Mutational analysis of a minibinder against a Vibrio LacI family regulator

The target is a LacI family DNA-binding transcriptional regulator from Vibrio, possibly a single domain of it.

Target sequence: MVKMEDVARCAGVSKSTVSRVINNKTVSRNNYNRIIEAIEQLDYQPNKLAQSLASRSTGLIGMLLYRPLRFDVAKTVQQFEQAGLLSVLVVVEKDRASLHQASKKLRHYGCDLIAIQSLFHNGLFIHGQKNKLSELTNLLSCSAVRLRTHYLYLPFNERFND

Starting binder sequence: SSFDLFKELLAELIKRLENGEEISAELVEDFMKELASEGDVDPEMLKEYMLIFHFVIALYEDDEEKADKMYDKMKKVVEDHAKKKKKKQ

The two are predicted to dock like this:
């Protein structure tokens, strides 16, 4: 059976570089081409590994936040960290150009989830990978957290308002 | 309530974008018109809804000209709504 080590040897790269290509992470164009050729030549089938990595997780949650920050960002970041998520904060103005630039930045990072602040409704609209939404909902199971089929609405934690 | 409607329309928008479905400028214009018709939405709230829709569209849509057309349609609805509310004051 062909293993990832065999692909690495055939391509002339490290096993970690092969893992990065399989997980759609950044590698040089030259290394990418070498690894794809080796996978095809060896007929490498990462079936169990591919199923395990189908989520292609970065572990990131991107947060779109408006100036001025009116909620306890630190506690929200801590809640996400407890869920195994690192927060990427993008602070924006309430205009088209600022939001457009923020969307480009957040697309580039490949975040598992994106949280969008609502000023009028005092909470976050969180969408992204469905397995990550489900995991987050289970970890934040309180009366203030609601799951939708395509996103989660998280009102700012009432314990923060005590 | 406009918030309940917004939650439903946002879910529909995200669903279509996640599935790779084509989003027309007329669809998002209609979403904005439905929101504008709610009695509890003022112009600043409607603008927030527009900006959230715009951000979500920009996350998925690579064609900036198409995204700009969608934004312009939504902005028109916000502007018309603001004019109507100003006249009632």

All structures are modeled, and the effects on binding estimated from them have not been tested by experiment.

Round 1. Glu44Asp/Ile52Ala is computed to be strongly unfavorable relative to the starting design, the first parent. In the parent's third helix, Glu44 lies against target Phe120, and Ile52 rests on the target's strand residues Ile116 and Phe125. The variant cannot be placed reliably on the target. Removing hydrophobic bulk at position 52 is a plausible cause, although the two mutations cannot be separated.

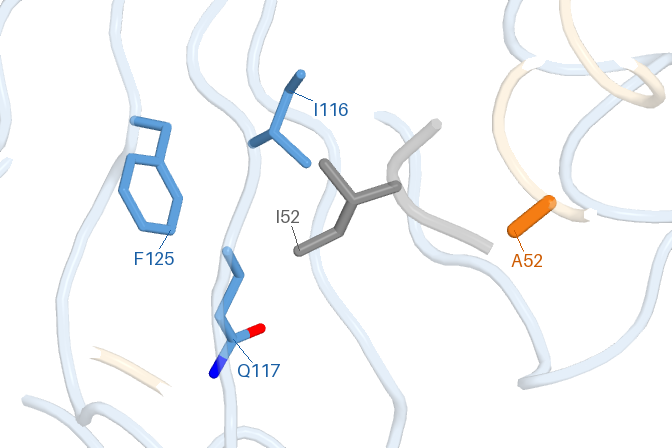
Ile52Ala, overlaid on the parent's pose near target Ile116, Gln117 and Phe125, with the old side chain gray, the new one orange and target residues blue. The close-ups each come from a single predicted structure, whose polar contacts are dashed; the text follows the consensus of the predictions, so the two can differ.

Round 2. With Leu59Ala/Glu61Asp, predicted binding is much weaker. Leu59, in the third helix, sits against target Ser103 and Ile114, which alanine only grazes. Loop position 61 has marginal contact with target Arg107 as either acid. The clearer structural loss is thus at position 59, but a contribution from Asp61 cannot be excluded.

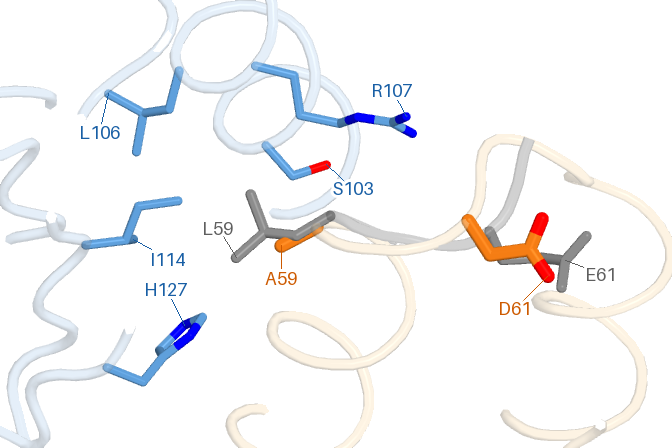
Leu59Ala/Glu61Asp with target Ser103, Arg107, Ile114 and His127.

Round 3. The predicted effect of Glu18Asp is negative. From the first helix, Glu18 brushes target Gly128, Lys130 and His150, whereas aspartate just reaches His150. Since the charge is unchanged, side-chain length may matter, though such faint contacts offer only a partial explanation.

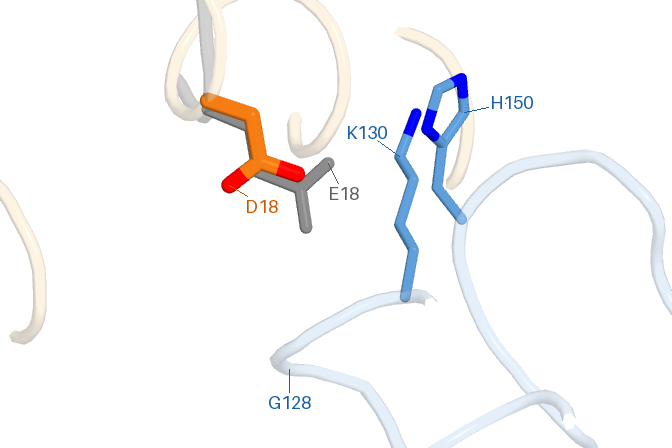
Glu18Asp near target Gly128, Lys130 and His150.

Round 4. Leu51Ile weakens predicted binding. In the third helix, Leu51 contacts target Lys94, Asp95 and Leu99; isoleucine keeps Lys94 and Leu99 but exchanges Asp95 for Tyr66. That exchange does not obviously account for the result. Isoleucine branches closer to the backbone and may suit this helical position less well.

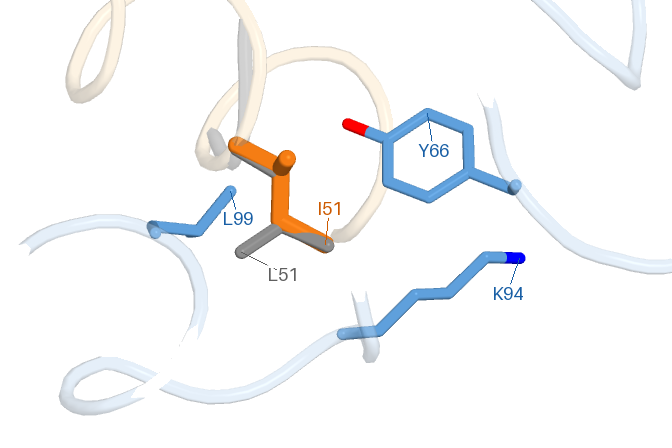
Leu51Ile beside target Tyr66, Lys94 and Leu99.

Round 5. Ile52Arg/Asp62Thr has a large negative predicted effect. Arg52 hydrogen-bonds to target Tyr66 and the Gln117 backbone, but gives up isoleucine's packing on Ile116 and Phe125. In the binder's loop, Thr62 cannot maintain the salt bridge from Asp62 to target Arg107. Elsewhere, binder Glu48 loses its hydrogen bond to target Ser118, and the first helix rearranges its contacts. The new polar interactions apparently fail to compensate, and either mutation could be responsible.

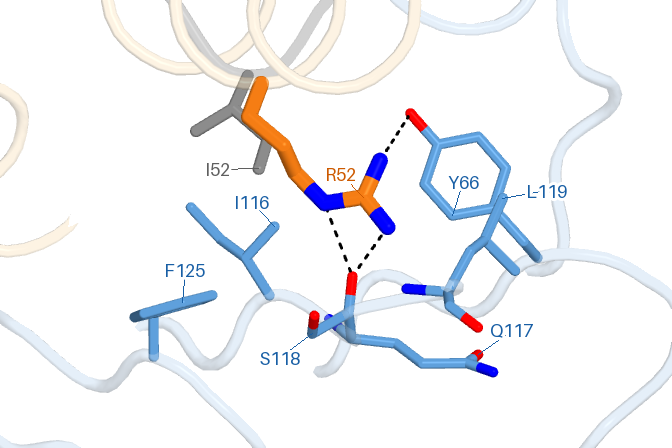
Ile52Arg among target Tyr66, Ile116, Gln117 and Phe125.

Round 6. Tyr60Thr/Tyr71Thr is computed to be unfavorable. Tyr60, in the third helix, leans on target His127, while threonine makes no lasting contact. Position 71, in the fourth helix, touches target Arg96 with either side chain. Binder Phe55 also loses contact with target Ala102 and Leu106. Reduced aromatic packing may outweigh new hydrogen bonds to the target's Lys94 and Arg96, but neither mutation is tested alone.

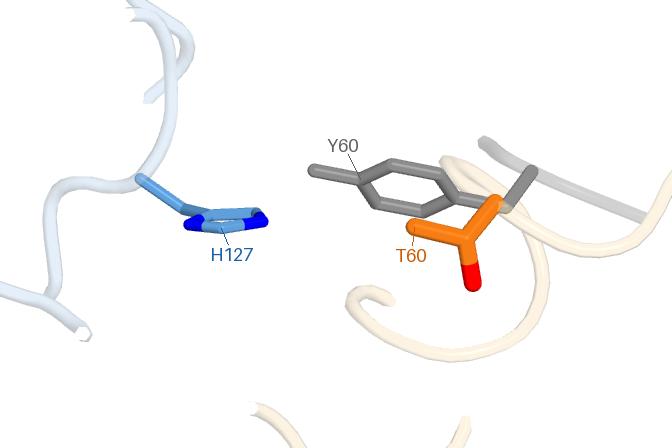
Tyr60Thr next to target His127.

Round 7. Predicted binding is stronger with Ala11Gly, and this variant becomes the parent. Ala11, in the first helix, rests on target Tyr151, whereas glycine only skims His150 and Tyr151. The contacts do not explain the gain, and glycine usually destabilizes helices. Removing the methyl group may let the helix settle differently against this target loop.

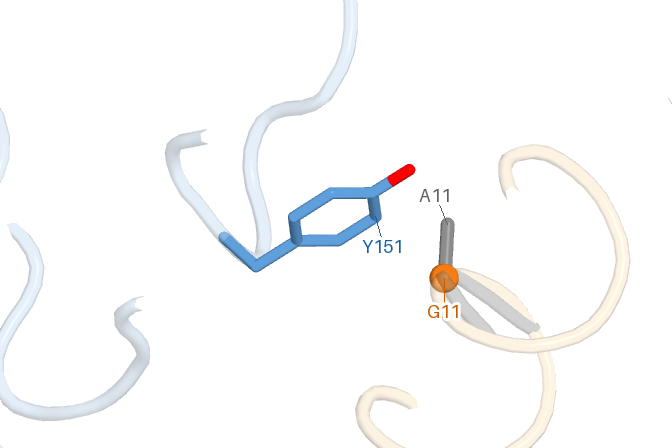
Ala11Gly beside target Tyr151.

Round 8. Tyr71Trp is computed to be highly unfavorable. The parent's Tyr71 lies against target Arg96, but the variant yields no dependable binding pose. The larger indole ring may be hard to accommodate in this parent, although there are no reliable new contacts from which to judge.

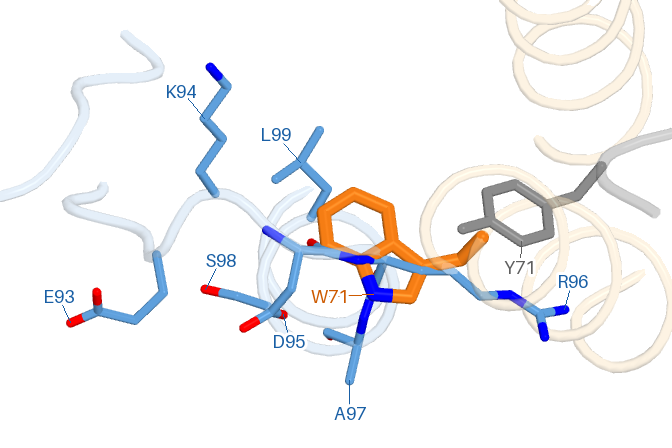
Tyr71Trp overlaid on the parent's pose near target Asp95, Arg96 and Leu99.

Round 9. Glu18Tyr makes predicted binding far weaker. In the current parent, Glu18 forms a salt bridge with target Lys130, which a neutral aromatic ring cannot reproduce, and the variant's placement is uncertain. Together with round 3, this suggests that the position benefits from both the charge and the reach of glutamate.

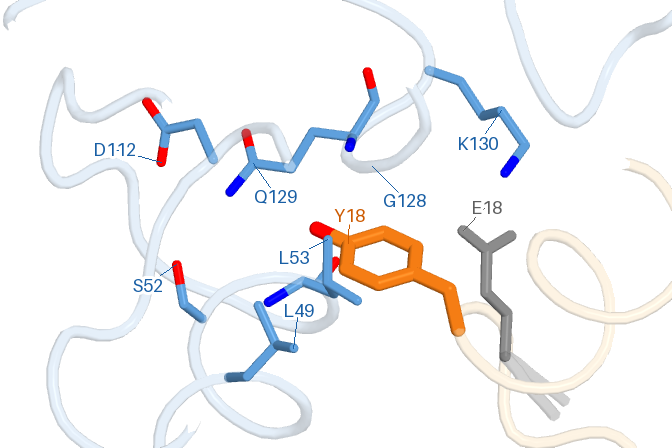
Glu18Tyr overlaid on the parent's pose near target Gly128, Gln129 and Lys130.

Round 10. For Phe3Gly, the predicted effect is strongly negative. Near the start of the first helix, Phe3 nestles against target His121, Phe125 and Tyr153; glycine retains only a trace of contact with His121. Binder Leu10 also comes away from target Phe125 and Tyr151, and Ile14 from Tyr151. The phenyl ring therefore appears to anchor the helix on this aromatic surface.

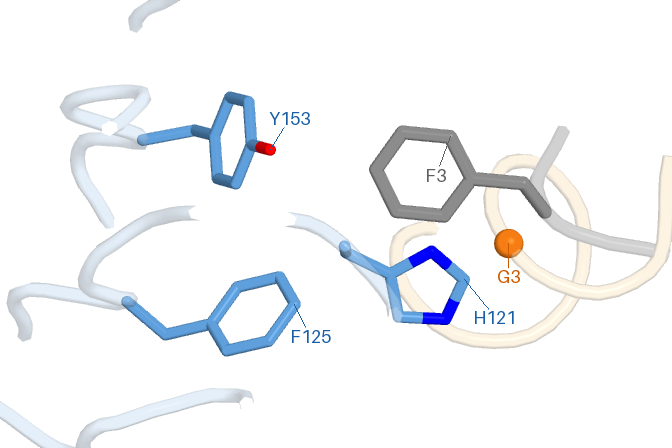
Phe3Gly with target His121, Phe125 and Tyr153.

Round 11. Leu10Ile is computed to be very unfavorable. Leu10, in the first helix, contacts target Phe125 and Tyr151, but isoleucine holds neither and the binder shifts. Binder Phe3 and Phe6 leave Phe125, and Lys7 loses its backbone hydrogen bond with Tyr151. Because the two isomers are similarly hydrophobic, shape is the likely cause.

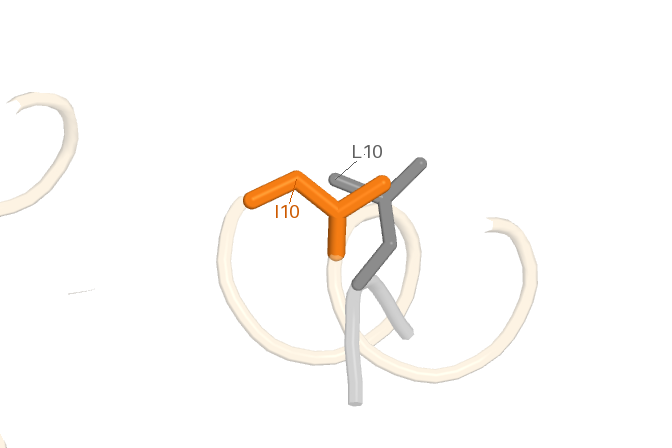
Leu10Ile, with the parent overlaid on the variant's pose and no target residue near enough to be drawn.

Round 12. Predicted binding is much weaker after Glu48Pro. From the third helix, Glu48 hydrogen-bonds to target Ser118 and to the backbone of Leu119 and Phe120, while also packing along that segment. The variant has no convincing pose. Proline cannot replace the carboxylate and tends to disrupt helices, so both lost bonds and distortion may contribute.

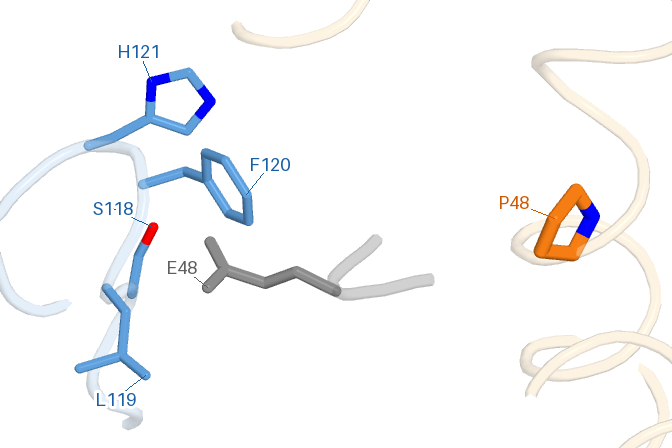
Glu48Pro overlaid on the parent's pose beside target Ser118, Leu119, Phe120 and His121.

Round 13. Leu59Phe has a negative predicted effect. In this parent, Leu59 contacts target Leu49, Ser103 and Ile114. Phenylalanine keeps Ile114 and the backbone hydrogen bond with Arg107, adds one with Ser103, and now packs against Arg107 and His127. Meanwhile, binder Phe55 loses target Ala102, and binder Ala58 loses its backbone bond with Arg107. The ring seems to unsettle its neighbors, which, with round 2, suggests a preference for an intermediate size.

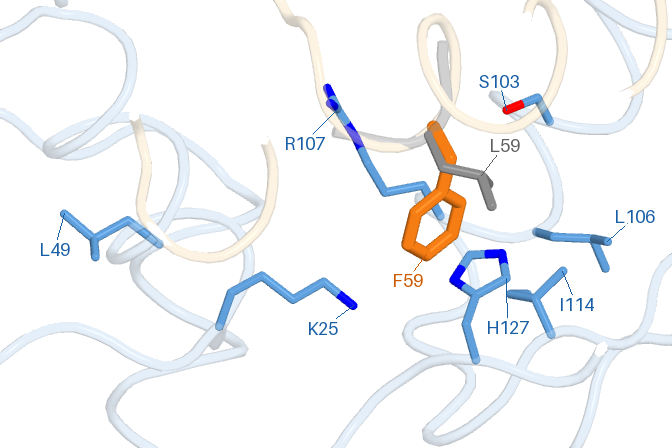
Leu59Phe among target Leu49, Ser103, Arg107, Ile114 and His127.

Round 14. The predicted effect of Glu61Lys is large and negative. The backbone of loop residue Glu61 hydrogen-bonds to target Arg107, whereas Lys61 has no persistent contact. The binder moves, and the salt bridge between its Asp62 and Arg107 breaks. As lysine could in principle make the same backbone bond, repulsion from the arginine is a reasonable explanation.

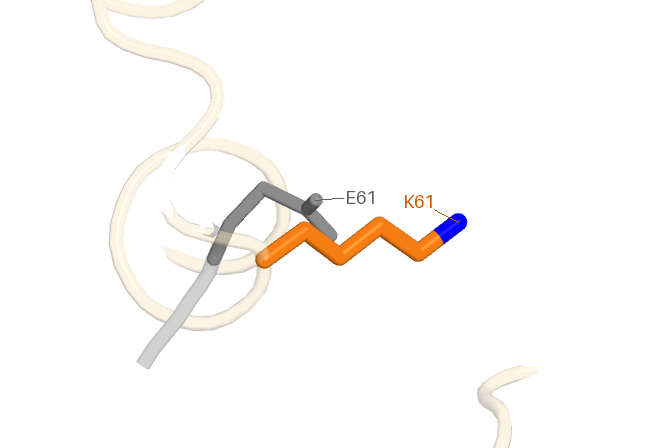
Glu61Lys, with the parent overlaid on the variant's pose and no target residue within drawing range.

Round 15. Glu8Asp leaves predicted binding essentially unchanged, and the parent is retained. In the first helix, Glu8 makes glancing contact with target Tyr151, and Asp8 does likewise with Arg148. This peripheral position appears to tolerate either acid.

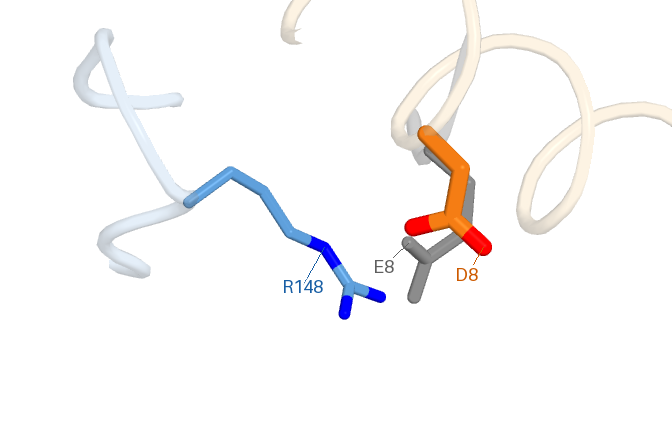
Glu8Asp near target Arg148.

Round 16. Glu61Arg is computed to be strongly unfavorable. Like lysine, arginine loses the backbone hydrogen bond with target Arg107 and finds no stable partner. The pose changes, and binder Ala58 also loses its backbone bond with Arg107. The agreement between two basic side chains supports the inference that positive charge is poorly tolerated here.

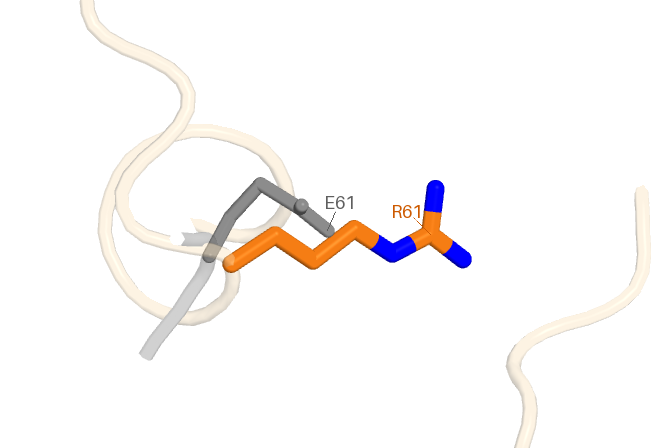
Glu61Arg, with the parent overlaid on the variant's pose and no target residue close enough to appear.

Round 17. With Ala58Leu/Tyr71Trp, predicted binding is stronger, and both mutations are kept. Ala58, in the third helix, offers a backbone hydrogen bond with target Arg107; leucine instead lies along the target helix at Leu99, His100 and Ser103. Trp71 keeps target Arg96 and adds Asp95, while binder His54 releases Arg96 and Phe55 releases Ile114. This variant differs from that of round 8 only by Leu58, so the leucine's added packing plausibly allows the tryptophan to be accommodated. Leu58 is not tested alone, leaving open whether Trp71 adds anything.

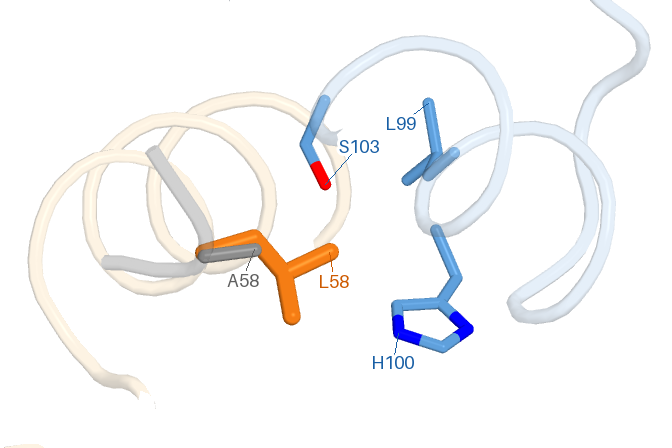
Ala58Leu against target Leu99, His100 and Ser103.

The best design overall is Ala11Gly/Ala58Leu/Tyr71Trp, which has a confidently modeled interface and stronger predicted binding than the starting design.

Final binder sequence: SSFDLFKELLGELIKRLENGEEISAELVEDFMKELASEGDVDPEMLKEYMLIFHFVILLYEDDEEKADKMWDKMKKVVEDHAKKKKKKQ

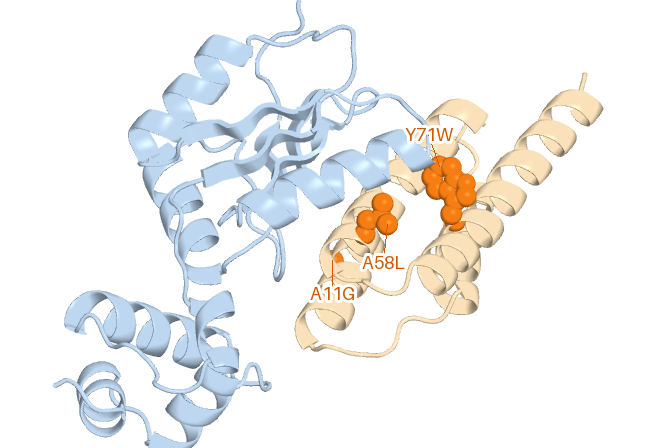
The final complex, with the target pale blue, the binder pale orange and the side chains that differ from the start as orange spheres.

For this target, the predictions favor closely fitted hydrophobic side chains on two binder helices. The first helix covers target His121, Phe125, Tyr151 and Tyr153, with an aromatic ring preferred at position 3, leucine at 10 and glycine over alanine at 11; Phe6 and Ile14 complete this face. The third helix presents Leu51, Ile52, Phe55, Leu58 and Leu59 to the target's Leu99 to Leu106 stretch and its strand residues Ile114, Ile116 and Phe125. Binder Tyr60 meets target His127, although the evidence for positions 52, 58 and 60 comes from paired mutations.

Around this core, the models favor acidic binder residues: Glu48 for the target's Ser118 to Phe120 segment, Glu18 near Lys130 and His150, and Glu61 and Asp62 near Arg107. The predictions argue against β-branching at 10 or 51, proline at 48, a shorter or aromatic side chain at 18, phenylalanine at 59 and positive charge at 61, and more tentatively against shrinking 52, 59 or 60. They support tryptophan at 71 only in the company of Leu58.